# A minibinder against a PhoU domain-containing protein

The target is a PhoU domain-containing protein from Polyangiaceae, possibly a single domain of it, and the binder is a helical miniprotein of 63 residues.

Target sequence: MSIRQRDYLLRMIDQLAHAIGRAMFARKAGNLEEAQQIVQETADGLLGPVRAMVEKVDASSAALLLGSHEKITAYALLVAEEAMIQEAAGEPRAKSSHRRALELHLESARLGKEVSEVALTSIEALHGKVDLERLAPRYREVLDRLPRPTPSDPDDGPG

Starting binder sequence: MARRRRRRVSEEEAREFAEIVRELRRRRRRYSPLGLKIEAFRIWIDRGGSEEVMEEFSDRFLA

Structure prediction before any mutation:
């Protein structure tokens, strides 16, 4: 990897995190159309020409198209934010979007040897949003083996 | 009118955000650069923090 390619990757990572942050801010502020637009633009930037196919196929096939556990995790985080936006808007499809985010995280966990803390936090939040009895057995097996996340809020201590 | 007076981040806001970032870096599991930024922003937003702080400090997590 060249120095120029590394600098490009760092800028893409920064842009992705910033875009997700802006979507979360817009959603909390009640600007749901803006939040959705940010998510759509971010997905287009992350996925490029494979976006249309990734959106049409199941999580297993999407993971193959994305090719790396880092890209799969990035996309899973984006889908999780989209699900939160849909839920805030009262859209019934929020349920399937929450499940897809969980499935993508579990596909990423199957491919990688280490599961990032942000992925574990996202997976834990998705537990309450997804009917776990409807997960395919391979996903349930992965989920059962994952470590518990570190609490995100410093005030999550005993009390 | 009040909108234009909010373009700058106060020292107090910057300190509060930096403390969030420091706490996340002390965690047993290391965040990736992507994960650290997302989690810091999520905590900041949940506390009612301003968008200006996100814009001002978005690139500091890579340094």
């Amino acid at each position: 990897m060249s120095i120029r390619q590394r600098d490009y990757l760092l800028r893409m990572i920064d842009q992705l995190a910033h875009a997700i942050g802006r979507a979360m801010f817009a959603r909390k502020a009640g600007n749901l159309e803006e939040a959705q637009q940010i998510v759509q633009e971010t997905a287009d930037g992350l996925l490029g020409p494979v976006r249309a196919m990734v959106e049409k196929v199941d999580a297993s096939s999407a993971a193959l198209l994305l090719g790396s556990h880092e890209k799969i995790t990035a996309y899973a985080l984006l889908v999780a934010e989209e699900a939160m936006i849909q839920e805030a808007a009262g859209e019934p499809r929020a349920k399937s979007s929450h499940r897809r985010a969980l499935e993508l995280h579990l596909e990423s966990a199957r491919l990688g040897k280490e599961v990032s803390e942000v992925a574990l936090t996202s997976i834990e939040a998705l537990h309450g949003k997804v009917d776990l009895e409807r997960l395919a057995p391979r996903y349930r097996e992965v989920l059962d083996r994952l470590p518990r996340p570190t609490p995100s809020d410093p005030d999550d201590g005993p009390g | 009118m009040a909108r234009r007076r909010r373009r700058r981040v106060s020292e107090e806001e910057a300190r509060e955000f930096a403390e969030i970032v420091r706490e996340l870096r002390r965690r047993r599991r290391r965040y990736s650069p992507l994960g650290l930024k997302i989690e810091a922003f999520r905590i900041w937003i949940d506390r009612g923090g301003s968008e200006e702080v996100m814009e001002e400090f978005s690139d500091r997590f890579l340094a």

Every complex described here is a computed model, and every binding outcome is a prediction rather than a measurement.

## The site

The target offers a helical face on which I13, L16, A17, I20, G21, M24 and F25 form a nonpolar strip, bordered by D14, H18, R22 and K28. Its acidic E117 lies on another helix, and a stretch near its C-terminus, including T150 to P154, adds polar groups and proline rings.

The starting binder lays helix 2 along the strip through L34, I38, F41 and I45, while K37 and R47 form salt bridges with target D14 and D153, respectively. Helix 3 covers target H18 and F25. Helix 1 meets the C-terminal stretch, and the loop that follows it rests on target E117.

Each candidate is compared with its parent, the best design up to that point.

## Candidate 1: R27Y

Binder R27, on helix 1, lies against target T150 and S152. Tyrosine here is predicted to be tolerated, with no clear gain, so the parent stays. The ring meets target P154 instead, and binder R29 loses its salt bridge with target E117. The new contact may roughly compensate for those given up.

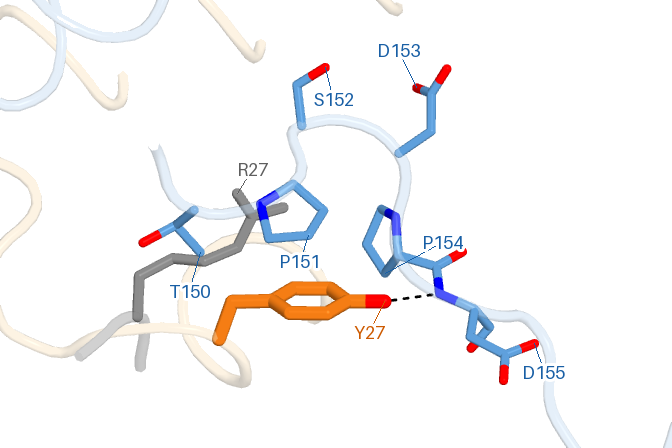
R27Y beside target T150 to D155, with the old side chain gray, the new one orange and target residues blue. Dashes in these pictures mark polar contacts in a single prediction; only those that persist from model to model count as bonds in the text.

## Candidate 2: L24V

This mutation shortens binder L24, a helix 1 residue with no persistent target contact. Predicted binding is essentially unchanged, and the parent is retained. Valine also finds no steady partner. The bridge from binder R29 to target E117 disappears again, which suggests that it contributes little.

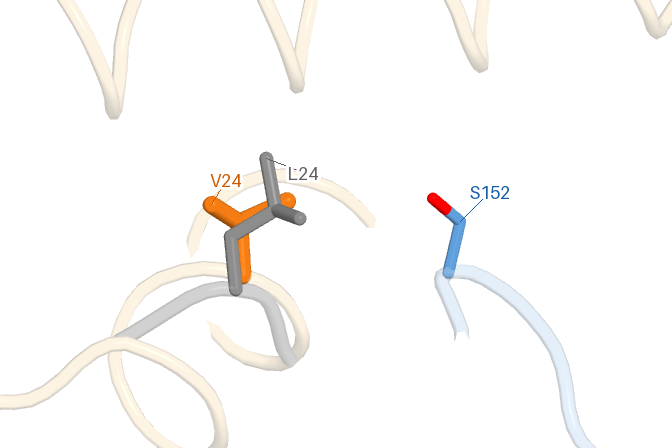
L24V near target S152.

## Candidate 3: P33R

Binder P33, at the start of helix 2, only grazes target I13. Arginine is predicted to improve binding greatly, and this candidate becomes the parent. R33 forms a salt bridge with target D14, while binder R28 takes over from R29 as the partner of target E117. Charge pairing at the edge of the nonpolar strip is a likely source of the gain, though removing proline's backbone constraint may also let the preceding loop settle differently.

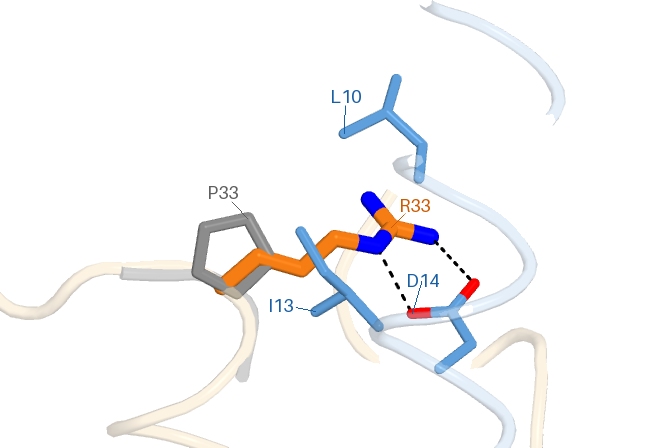
P33R with target L10, I13 and D14.

## Candidate 4: M54F

Phenylalanine replaces binder M54 of helix 3, which sits over target G21 and F25. The result is expected to be a much weaker binder and is set aside. The ring contacts target H18, G21 and R22 but not F25, and binder F41 loses contact with target A17. A flexible methionine can probably fit a space in which a rigid ring disturbs its neighbors.

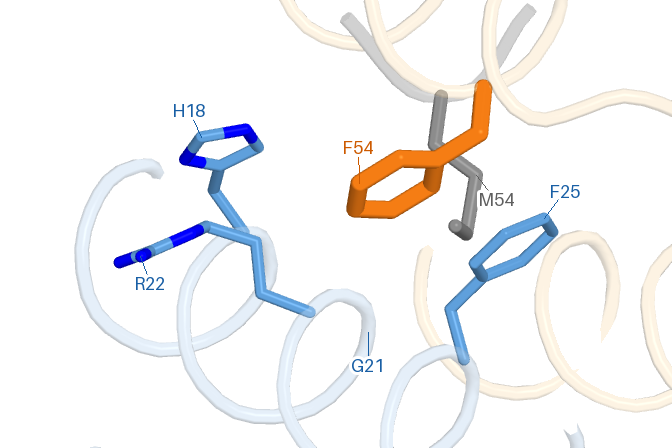
M54F among target H18, G21, R22 and F25.

## Candidate 5: R27N

In the current parent, R27 only brushes target T150, P151 and S152. Changing it to asparagine is predicted to impair binding, so arginine remains. N27 has no steady target contact, and binder R28 lets go of target E117, although binder M54 and L62 gain contacts with target R22 and D14. Since tyrosine is tolerated in the starting design, side-chain reach may matter more here than charge.

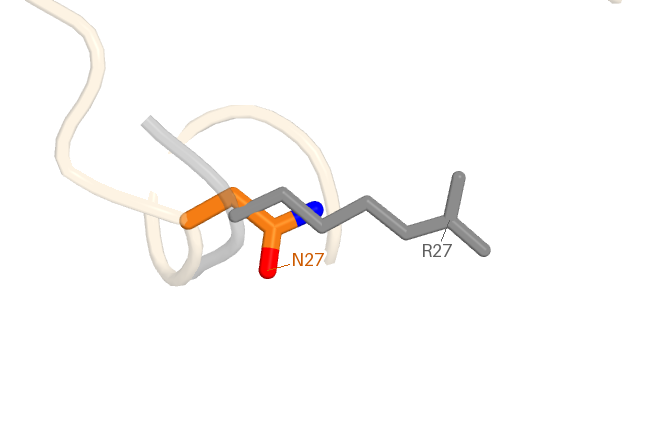
R27N, with the old binder laid onto the new pose.

## Candidate 6: L34Y and M54S

Binder L34, nestled on helix 2 among target I13, L16, A17 and L77, becomes tyrosine, while M54, over target G21 and F25, becomes serine. Together they are predicted to be severely damaging, and neither is kept. The model gives no reliable placement of the binder, so new contacts cannot be read. Tyrosine may crowd a nonpolar recess and serine may leave a gap, but their effects cannot be separated.

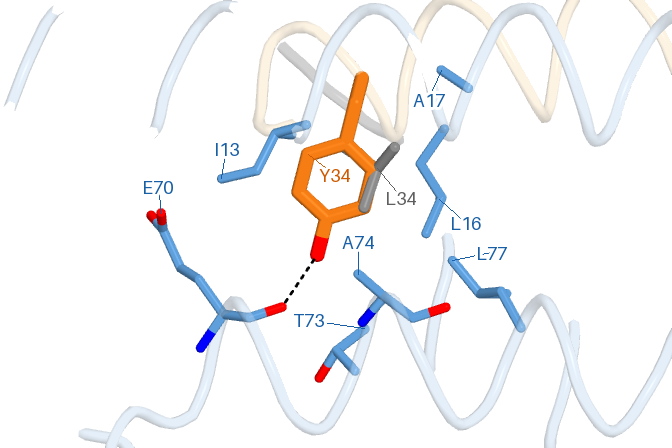
L34Y with target residues including I13, L16, A17, A74 and L77.

## Candidate 7: S32Q

Binder S32, in the loop just before helix 2, has no steady contact with the target. Glutamine is predicted to impair binding sharply, and the parent stands. Q32 reaches target S116, a contact that does not explain the loss. Serine often caps the start of a helix by hydrogen bonding to its backbone, so the cost may lie within the binder's own structure.

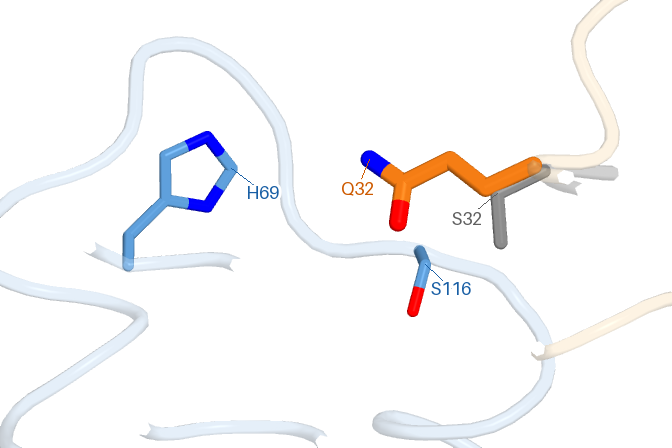
S32Q near target H69 and S116.

## Candidate 8: Y31L

In the same loop, binder Y31 leans on target E117. Leucine is predicted to be advantageous and is carried forward. L31 keeps that contact, and binder R30 joins it. Binder R28 stops lying against target E117 but retains the salt bridge and gains a hydrogen bond to target T121. The smaller side chain plausibly gives the loop room to arrange its arginines.

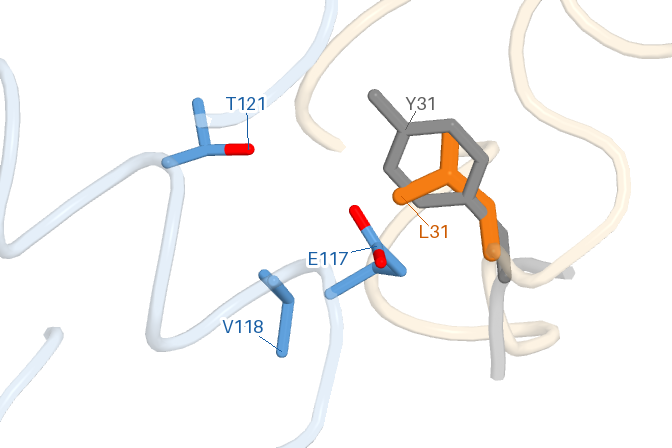
Y31L with target E117, V118 and T121.

## Candidate 9: R28Y

Binder loop residue R28 now pairs with target E117 and hydrogen bonds to target T121, S152 and the backbone of T150. With tyrosine in its place, the candidate is expected to be a weaker binder and is dropped. Y28 merely skims target E117, T150 and P151, and binder L24, R27 and R30 lose contacts too. Arginine's charged, branched tip seems to link the target's helix and C-terminal stretch in a way a phenol cannot.

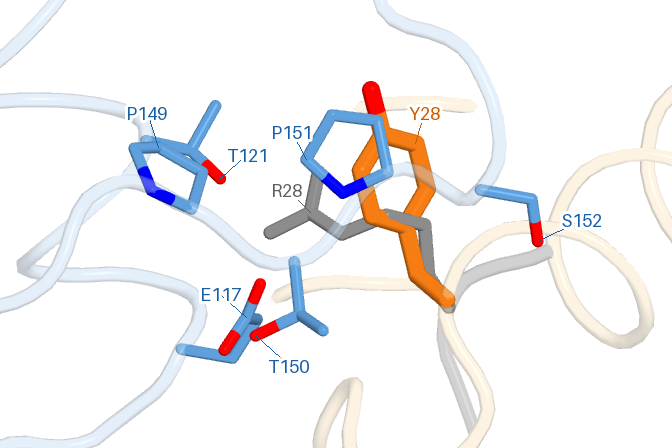
R28Y with target E117, T121 and P149 to S152.

## Candidate 10: R33L and R47E

On helix 2, binder R33 lies along target L10 and I13 and pairs with D14, while binder R47 pairs with target D153. Changing them to leucine and glutamate, respectively, is predicted to be highly damaging, so both arginines stay. L33 touches only target I13, E47 has no steady partner, and binder R27, E39 and I43 lose contacts with the C-terminal stretch. Lost charge complementarity is the likely cause, though neither mutation can be blamed alone.

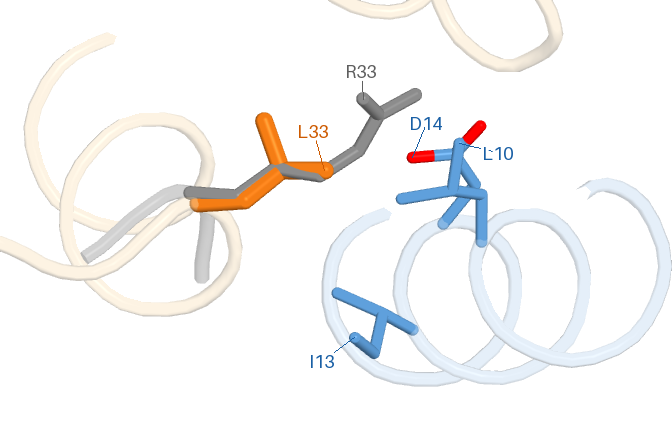
R33L with target L10, I13 and D14.

## Candidate 11: F41Y and I45L

Binder F41 covers target A17 and G21, and I45, a turn farther along helix 2, meets target M24, F25 and K28. With tyrosine and leucine in these places, the candidate is expected to be a stronger binder, and it becomes the parent. Both residues keep the same partners, while binder M54 loses contact with target F25. The contacts do not explain the gain, which may reflect a subtly better fit from either mutation or both.

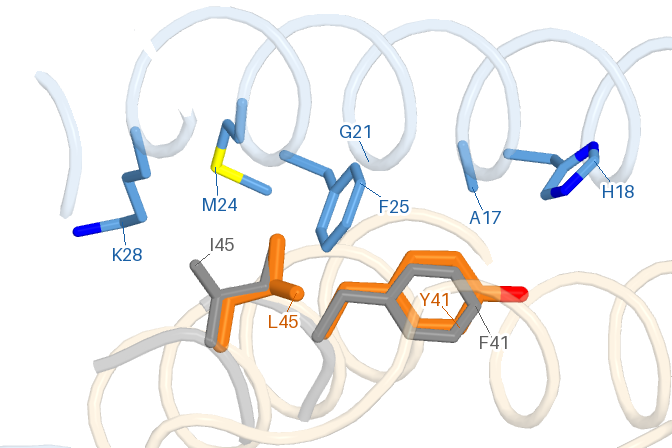
F41Y and I45L with target A17, H18, G21, M24, F25 and K28.

## Candidate 12: R7G and S10E

Binder R7 and S10, both in the N-terminal loop and without steady target contacts, become glycine and glutamate. The pair is predicted to impair binding and is not adopted. Neither new residue engages the target, and binder S58 loses contact with target H18. An indirect effect through net charge or flexibility is possible, but the contacts offer no clear explanation.

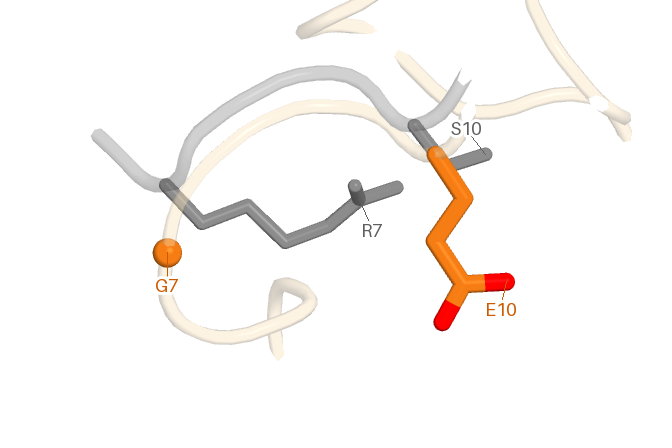
R7G and S10E on the binder.

## Candidate 13: R42D and E55D

Binder R42, on helix 2, touches target M24 and pairs with D156, while binder E55, on helix 3, lies against target H18 and hydrogen bonds to it. Aspartate at both positions is predicted to be damaging, and the parent is kept. D42 still touches target M24 but pairs with K28 instead, and D55 keeps only the hydrogen bond. Binder L24 and R28 lose interactions with target S152, and binder R27 shifts from target P154 to D153. The new salt bridge apparently does not offset the combined losses.

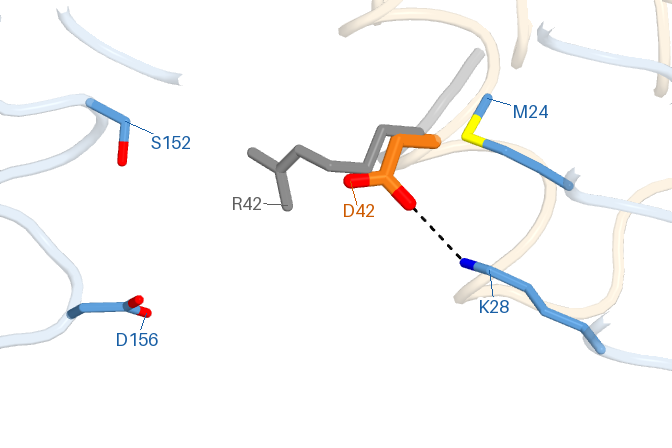
R42D with target M24, K28, S152 and D156.

## Candidate 14: E51L

Binder E51, on helix 3, rests against target F25. The leucine variant is expected to be a weaker binder, so glutamate remains. L51 still touches F25, but binder R42 loses its bridge to target D156. Added hydrophobicity brings no evident benefit, perhaps because glutamate can meet the ring with its methylene groups while keeping its charge in water.

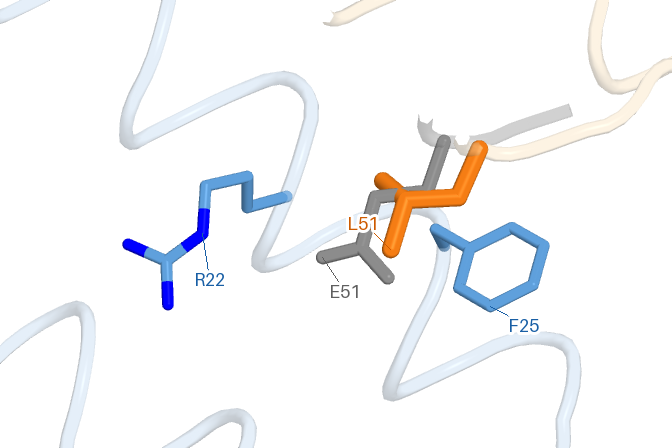
E51L beside target R22 and F25.

## Candidate 15: G49F and E51D

Binder G49, in the turn between helices 2 and 3, lightly touches target F25, which binder E51 also contacts. Substituting phenylalanine and aspartate, respectively, is predicted to impair binding severely, and the candidate is discarded. Its modeled position is too uncertain to assign contacts. The turn may need glycine's backbone freedom, or aspartate may suit helix 3 poorly, but neither cause is isolated.

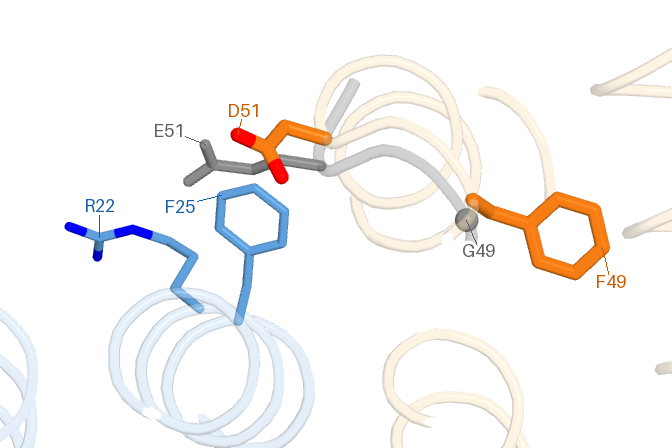
G49F and E51D near target R22 and F25, with the variant laid onto the earlier design's pose.

## Candidate 16: F61I

Binder F61, in the C-terminal loop, makes no lasting target contact. Isoleucine is predicted to be tolerated without advantage, leaving the parent in place. I61 likewise has no partner. Binder R42, I43 and R47 lose interactions with target D153 or D156, which hints that these peripheral contacts are dispensable.

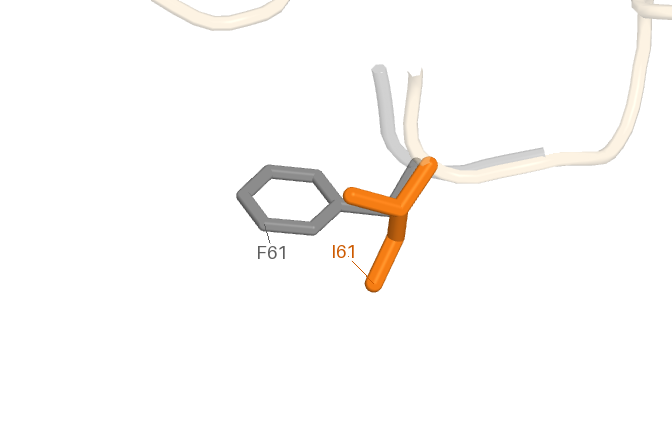
F61I on the binder.

## The resulting design

The best design is candidate 11, which carries Y31L, P33R, F41Y and I45L. It is expected to be a much stronger binder than the starting design, and its interface is modeled with confidence.

Final binder sequence: MARRRRRRVSEEEAREFAEIVRELRRRRRRLSRLGLKIEAYRIWLDRGGSEEVMEEFSDRFLA

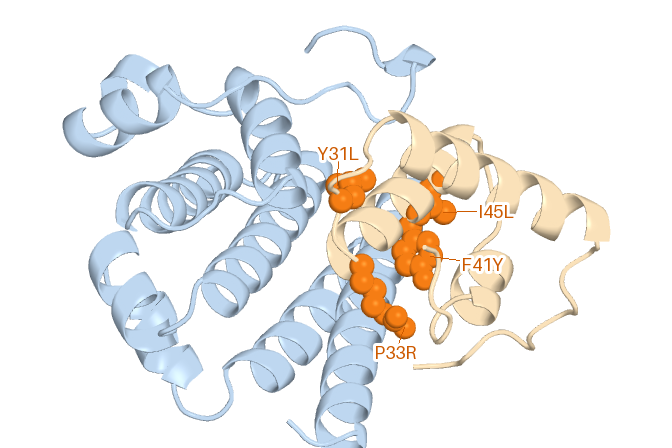
The final complex, with the target pale blue, the binder pale orange and side chains that differ from the start as orange spheres.

## What this target wants from a binder

The predictions favor a helix that covers the target's nonpolar strip with aliphatic side chains at binder positions 34, 38 and 45 and an aromatic ring at 41, with Y41 and L45 favored as a pair. Helix 3 supports it with a flexible M54 over target G21, E51 against target F25 and E55 hydrogen bonded to target H18.

Around this core, the models favor long, positive side chains facing the target's acids: binder R33 and K37 at target D14, and binder R28 between target E117, T121 and the C-terminal stretch. Nearby, leucine is preferred to tyrosine at binder position 31, and a long side chain suits position 27. The bridges from binder R42 and R47 seem less essential, although candidates that include a charge reversal at either position fare worse.

The predictions argue against replacing binder R28 or R33 with uncharged residues, putting a rigid ring at 54 or placing leucine at 51. They also disfavor L34Y with M54S, G49F with E51D, and R7G with S10E. Serine is strongly preferred to glutamine at binder position 32, so a residue with no steady target contact is not necessarily free to change.